# A nanobody interface on the glycine cleavage system H protein

The target was a bacterial H protein, the lipoyl-bearing carrier of the glycine cleavage system. Its site combined helices and loops, with acidic side chains lying beside leucines and tyrosines.

Target sequence: MSENQYYYTTSHECFSLEGQTATVSITEYAVDQLGEITFVQLPEVGRELSKGESFGEIESVKTVSELYAPVSGKVVAINSELDAQPELVNDDSLKLGWMLKIELSQPDEVSQCMDQAAYQEYLDGLS

Starting nanobody (VHH) sequence: QVQLVESGGGLVQPGRSLRLSCAASGYEIEYGRSAWYRQAPGKQRELVASISGYNKIEYADSVKGRFTISRDNGKNTVYLQMNSLKPEDTAVYYCNVARRRYWGQGTQVTVSS

The two are predicted to dock like this:
Amino acid sequence: MSENQYYYTTSHECFSLEGQTATVSITEYAVDQLGEITFVQLPEVGRELSKGESFGEIESVKTVSELYAPVSGKVVAINSELDAQPELVNDDSLKLGWMLKIELSQPDEVSQCMDQAAYQEYLDGLS
Amino acid sequence: QVQLVESGGGLVQPGRSLRLSCAASGYEIEYGRSAWYRQAPGKQRELVASISGYNKIEYADSVKGRFTISRDNGKNTVYLQMNSLKPEDTAVYYCNVARRRYWGQGTQVTVSS
Repeated sequence: MSENQYYYTTSHECFSLEGQTATVSITEYAVDQLGEITFVQLPEVGRELSKGESFGEIESVKTVSELYAPVSGKVVAINSELDAQPELVNDDSLKLGWMLKIELSQPDEVSQCMDQAAYQEYLDGLS
Repeated sequence: QVQLVESGGGLVQPGRSLRLSCAASGYEIEYGRSAWYRQAPGKQRELVASISGYNKIEYADSVKGRFTISRDNGKNTVYLQMNSLKPEDTAVYYCNVARRRYWGQGTQVTVSS
């Protein structure tokens, strides 16, 4: 059983925490809106990000969208498998399709993000 | 390692019901897409029903109103309730997670007099 809790943004990024490290993905909803993913541009390890800052881009057969940092911190890892296999984002956006890991610099920002129930209510209001 | 174990198939008469179960390990069904596919003899494997991690549900036209997909996140198990079964529902039913990436071995459903 997973005991991880996920946190979400209105731009459809999400993350789980292990200690002070956030593993960042996009939500399955975002993937469904984008369609078939063809390219993911990720930042270099070591980049400092501010919450809300664009960290990269995601390209699908339909469109290109920016990816936004859900929390502030330093990029400590990226999923290099997405270079050759961007479809991992389609297959399993939260696990196989993880994008980057951020070492938090502002831990109180986590409470500003939605939990899963709040995100579901947000999605329900978009239809 | 992801493993999917289907159960609940069998031989039933037309008009009867079956409930298929797919117990997953190594994959958290709460946060991803789960689906049931089927393959009848001589036909291509086709989507029967899917449920996304954000609870969007889709059904093939041929099963709408008769089949219901659901999941129990606590048991990490996805279900297919199949009501009003017809001979054309005869097929091997496959559990699938992570959008065609992980598959069960299949369970036979046979609807015959």

All structures and binding outcomes were computed, not measured. Residues are numbered sequentially along each chain, without an antibody scheme, and belong to the binder unless assigned to the target.

In the starting CDR1, E28 formed a salt bridge with target K95, and Y31 rested against target Y6, L94 and Q116. In CDR2, the G53 backbone hydrogen-bonded to target E28, while Y54 lay against target E28, Y29, D32 and L123 and hydrogen-bonded to that aspartate. In CDR3, R99, R101 and Y102 together covered target N90, D91 and L96.

## The three loops and the target's acidic residues

The first mutant evaluated was A98S+R99I, and it was predicted to bind much more loosely than the starting design. A98 had only grazed target D91 and D92, while R99 had leaned on target N90 and D91. The mutant could not be placed reliably. Losing a positive charge beside these acids may have mattered, although the mutations were not separated.

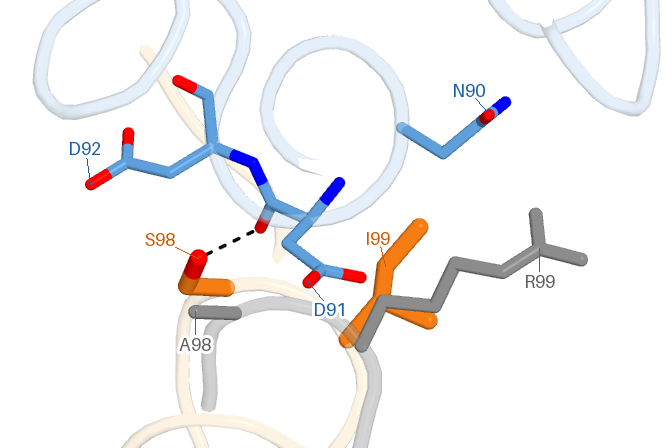
A98S+R99I near target N90, D91 and D92, with old side chains in gray, new ones in orange and target residues in blue. Throughout, dashed lines are the polar contacts of just the one model drawn; a bond that most other predictions lack is treated as absent in the text.

E28I+Y54H seemed, in the model, to bind far less strongly than the starting design. It removed both the acid paired with target K95 and the tyrosine spanning target E28, Y29, D32 and L123. No dependable binding geometry emerged, and either loss could have been responsible.

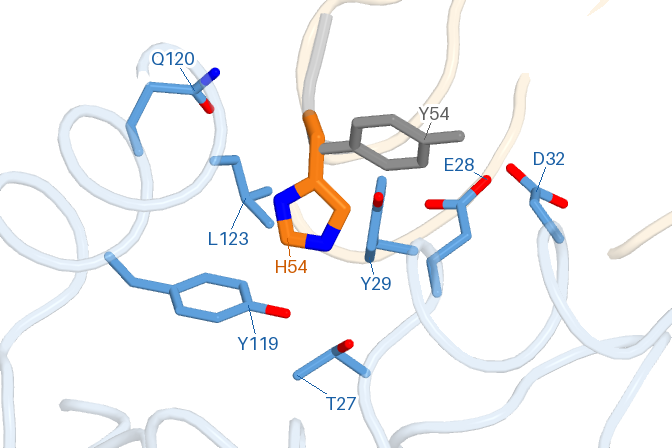
Y54H overlaid on the earlier design's pose, near target E28, Y29, D32 and L123.

The predicted binding outlook for R101K was negative relative to the starting design. Lysine kept the contact with target L96 but lost arginine's salt bridge to target D91, suggesting that positive charge alone was insufficient here. Elsewhere, Y27 gained contacts with target D92 and K95, while E28 lost its salt bridge and Y102 left target L96.

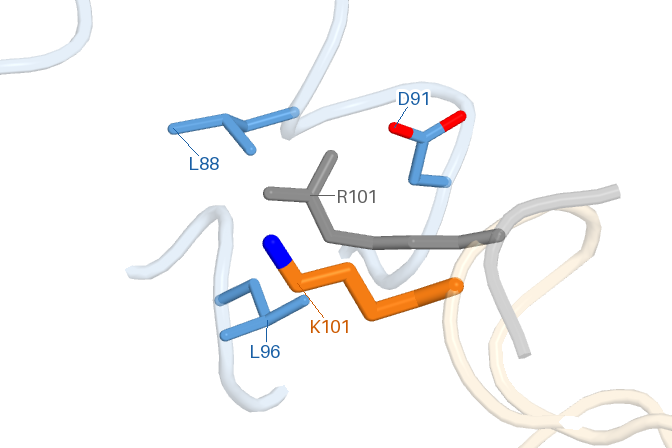
R101K beside target L88, D91 and L96.

G32N+G53S+R101T was expected to make the nanobody a tighter binder than the starting design. Both former glycines gained side chains able to donate hydrogen bonds to acids: N32 bonded to target D92, and S53 to target E28 alongside the existing backbone bond. T101 exchanged the salt bridge with target D91 for a bond to its backbone, and Y27 engaged target D92. No single mutation could be credited, and all three were carried forward.

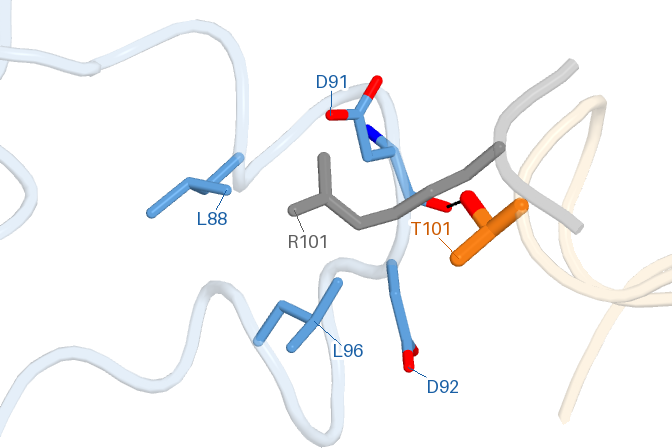
R101T among target L88, D91, D92 and L96.

Next came T101Y, which was computed to bind more tightly than the best design so far. Threonine's bond to the target backbone gave way to packing against target L88, D91 and L96, while N32 and R99 gained bonds to the backbones of target D91 and N90, respectively. The ring probably covered leucine surface that threonine could not reach. Y101 was retained.

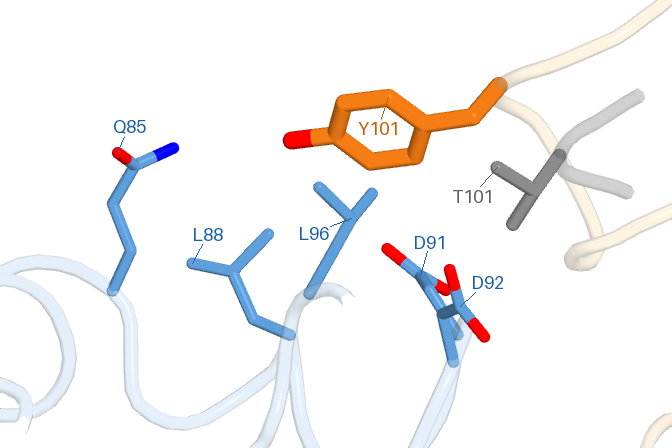
T101Y among target Q85, L88, D91, D92 and L96.

## CDR1 and its neighbouring loops

Y31K+S53L+Y54E appeared in the prediction to bind far less strongly than the best design so far. Y31 had packed against target Y6 and L94, and S53 and Y54 had hydrogen-bonded to target E28 and D32, respectively. No convincing complex remained. Plausibly, the loss of two rings and the serine hydroxyl was compounded by placing glutamate beside target acids.

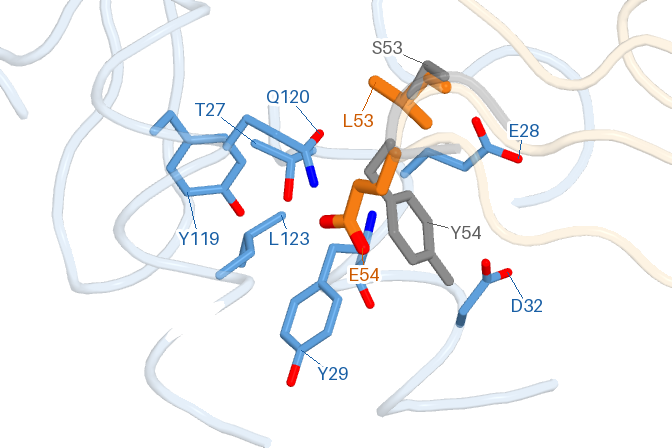
Y54E and S53L overlaid on the earlier design's pose, near target E28, Y29, D32 and L123.

For Y31I+Y101H, the computed binding outlook was positive against the best design so far. I31 gave up a hydrogen bond to the backbone of target N4, but kept the packing against target Y6 and L94 and extended it to target K95. H101 no longer reached target L88, yet stayed against target D91 and L96 and added a hydrogen bond to the aspartate. Either change could have supplied the gain, and both were kept.

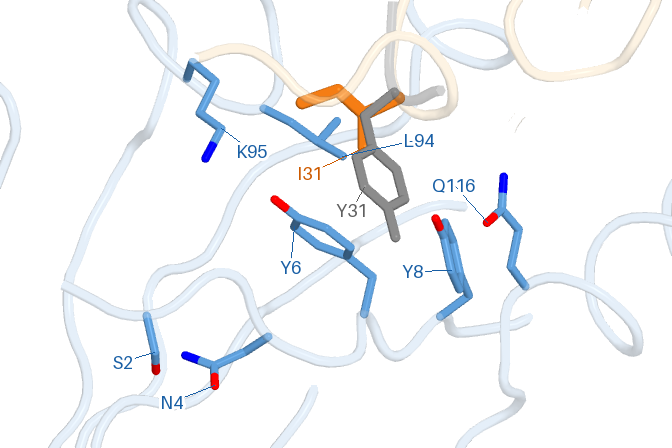
Y31I beside target N4, Y6, L94 and K95.

E28D+I31Y+N32A was predicted to loosen binding relative to the best design so far. Binder position 28 switched its hydrogen bond from target Y6 to target N4, and the restored tyrosine also engaged N4 while losing target K95. Alanine could not reproduce asparagine's bonds to target D92 and the D91 backbone, a possible source of the decline.

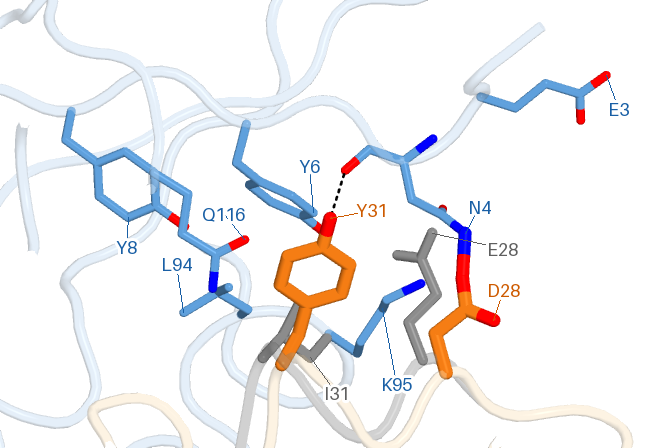
I31Y and E28D near target E3, N4, Y6, L94 and K95.

## Positions facing target D92, E28 and Q116

When A98Y was evaluated, it was modelled as a much looser binder than the best design so far. Alanine by now sat against target D92, and with tyrosine in its place the nanobody had no trustworthy placement. The position probably lacked room for a ring.

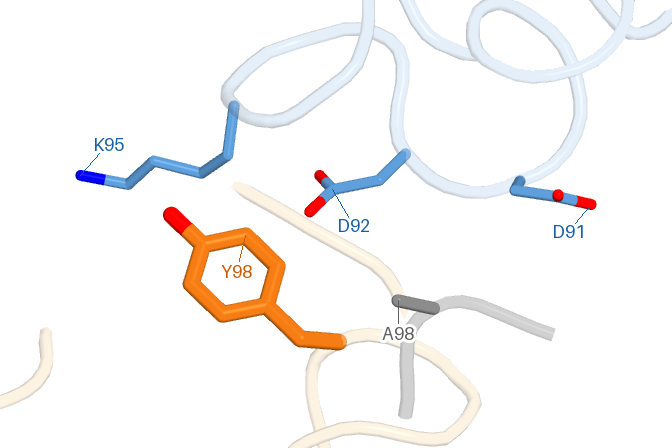
A98Y beside target D91, D92 and K95.

I31M+R33K+S52L seemed, by computation, to bind far less strongly than the best design so far. M31 kept target Y6 and L94 but lost K95, K33 preserved the backbone bond to target E28, and L52 added packing against target E28 and D32. Salt bridges rearranged, and hydrogen bonds to target Y6 and Q120 disappeared. These mixed changes did not readily explain so large a decline.

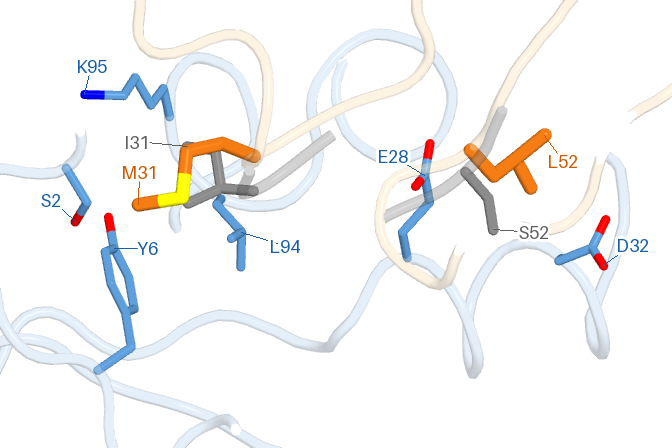
I31M and S52L with target Y6, E28, D32, L94 and K95.

The predicted binding outlook for E30L+S52E+A98Y was strongly negative against the best design so far. E30 had bonded through its backbone to target Q116, S52 had skirted target E28, and A98 had touched target D92. The new contacts could not be established, but A98Y had produced a similar result alone and may have sufficed here.

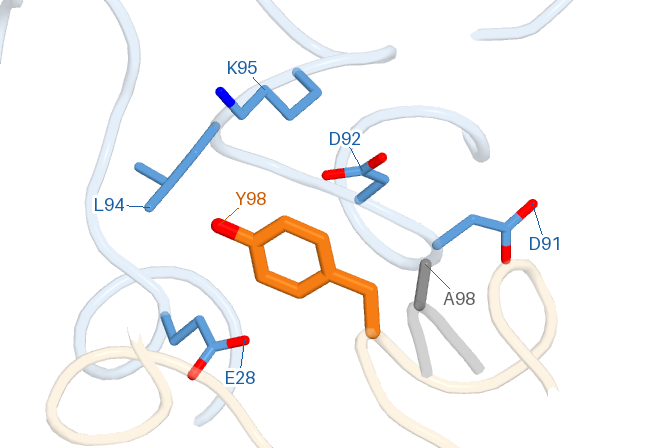
A98Y with target D91, D92, L94 and K95.

E30I+N32A was expected to give a looser binder than the best design so far. I30 packed against target Q116 in place of the backbone hydrogen bond, and A32 again lacked the bonds to target D91 and D92. Both mutants containing N32A thus pointed to a role for asparagine, though neither isolated it.

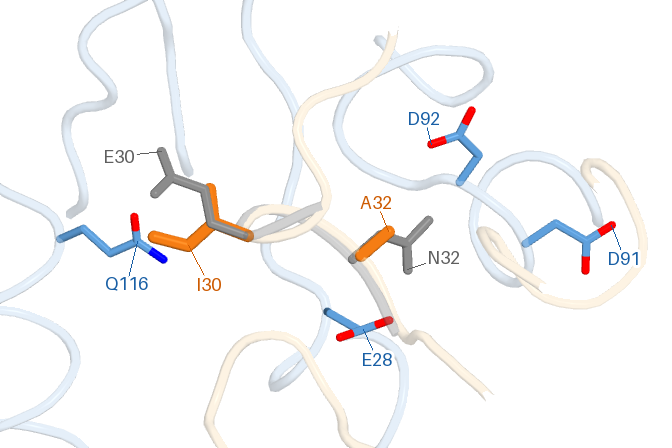
N32A and E30I near target E28, D91, D92 and Q116.

## CDR2, CDR1 and the helix bearing target E28 and D32

Y54S was evaluated next and was predicted to bind much more loosely than the best design so far. Tyrosine had spanned target E28, Y29, D32 and L123, with a hydrogen bond to D32 and a backbone bond to target Q120. Serine left the complex poorly defined, suggesting that a hydroxyl could not substitute for the ring's reach and surface.

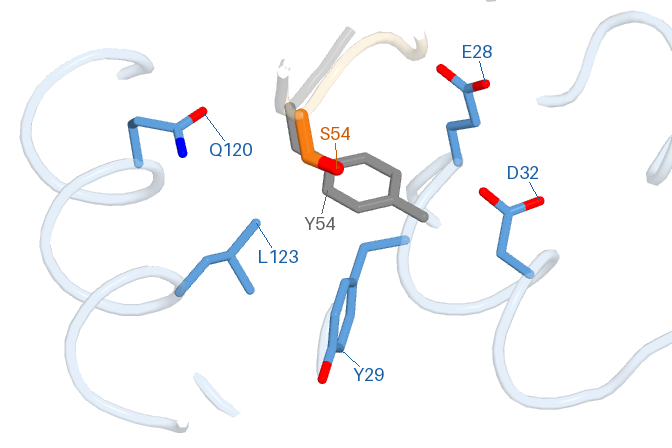
Y54S overlaid on the earlier design's pose, near target E28, Y29, D32, Q120 and L123.

R33L+S52D appeared in the model to bind far less strongly than the best design so far. R33 had bonded through its backbone to target E28, with S52 close by. Removing a positive charge and adding a negative one there may have caused repulsion, but no reliable structure was obtained to show it.

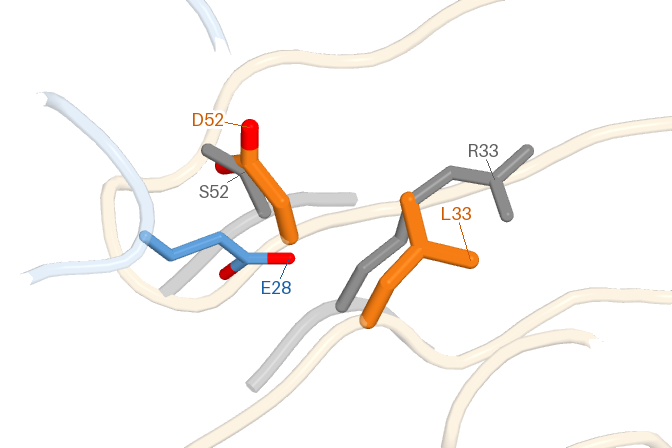
S52D and R33L around target E28.

For S52D+S53D+R99L, the computed binding outlook was strongly negative against the best design so far. S53 had bonded to target E28, while R99 had formed a salt bridge with target D32 and contacted target N90 and D91. The mutant's position was uncertain, consistent with an acidic site disfavoring two added carboxylates and the loss of an arginine.

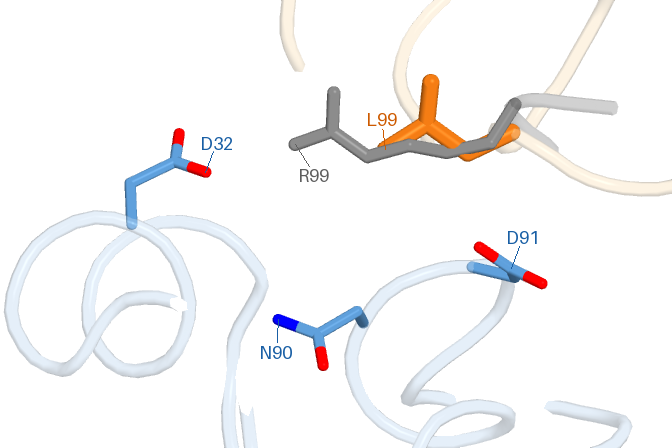
R99L overlaid on the earlier design's pose, near target D32, N90 and D91.

E30L+R33Y was predicted to make binding looser than in the best design so far. Both positions kept their backbone bonds, and L30 added packing against target Y6. In CDR3, R99 gained a salt bridge to target E28 but lost its bond to target N90, and R100 lost its salt bridge to target D91. The cost may therefore have been indirect.

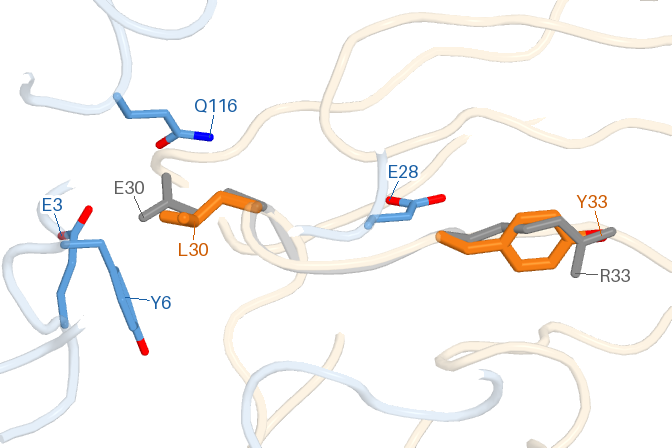
E30L+R33Y with target E3, Y6, E28 and Q116.

Evaluation of S53Y+Y54W gave a much looser predicted binder than the best design so far. Larger rings replaced the side chains that had hydrogen-bonded to target E28 and D32, and no credible arrangement was found. Crowding against the helix was one possible cause.

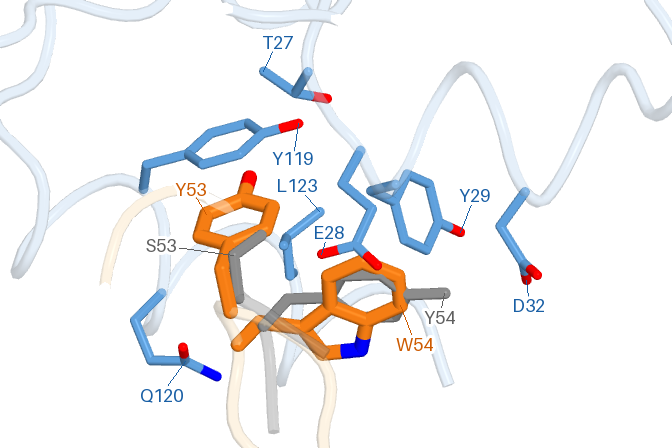
Y54W and S53Y overlaid on the earlier design's pose, near target E28, Y29, D32 and L123.

## CDR1 and CDR3 around target D91 and D92

I31F+N32K+H101M seemed, as modelled, to bind far less strongly than the best design so far. F31 kept target Y6 and L94 and reached target S2 and Q116, but lost K95. K32 merely rested against target D92, and M101 against target D91 and L96. The missing hydrogen bonds to both aspartates may have outweighed the added packing.

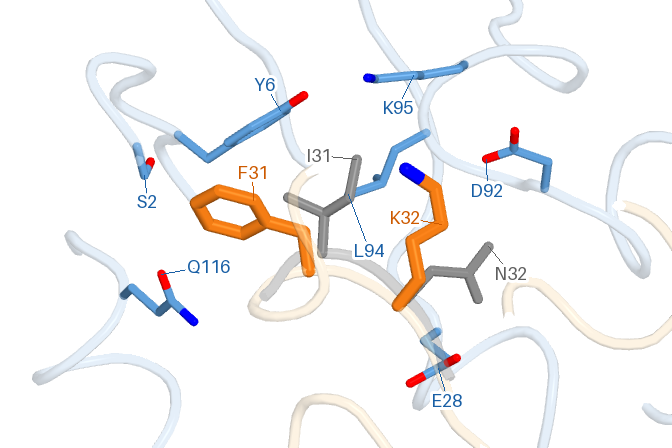
I31F and N32K near target Y6, D92, L94, K95 and Q116.

## The interface as a whole

The best design overall carried Y31I+G32N+G53S+R101H relative to the start. It was predicted to bind far more strongly than the starting nanobody, with a confidently modelled interface.

Final sequence: QVQLVESGGGLVQPGRSLRLSCAASGYEIEINRSAWYRQAPGKQRELVASISSYNKIEYADSVKGRFTISRDNGKNTVYLQMNSLKPEDTAVYYCNVARRHYWGQGTQVTVSS

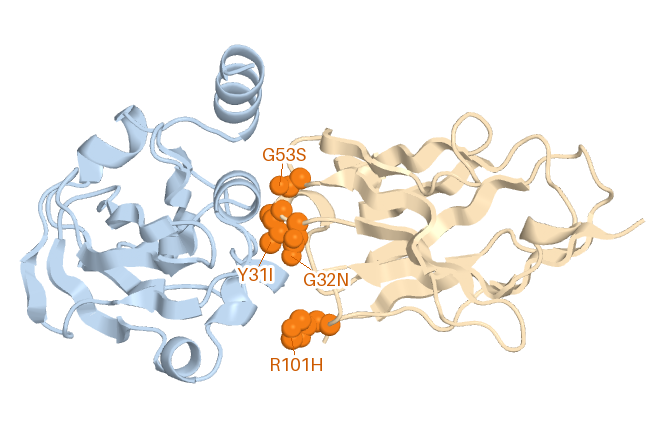
The final complex, with the target in pale blue, the binder in pale orange and side chains differing from the start as orange spheres.

The predictions favored hydrogen-bond donors facing the target's acids, flanked by hydrophobic packing. Single mutations gave the clearest support to tyrosine at binder position 54, a small residue at 98, and a ring over threonine at 101, where histidine ultimately contacted target D91 and L96. Combined mutations supported, less directly, asparagine at 32 for target D91 and D92, serine at 53 for target E28, isoleucine at 31 against target Y6, L94 and K95, and keeping the arginines at 33 and 99. The predictions disfavored shrinking Y54, placing a bulky ring at 98 or using lysine at 101, as well as combinations that removed the hydrogen bonds of N32 or brought acidic or bulkier side chains into positions 52 to 54.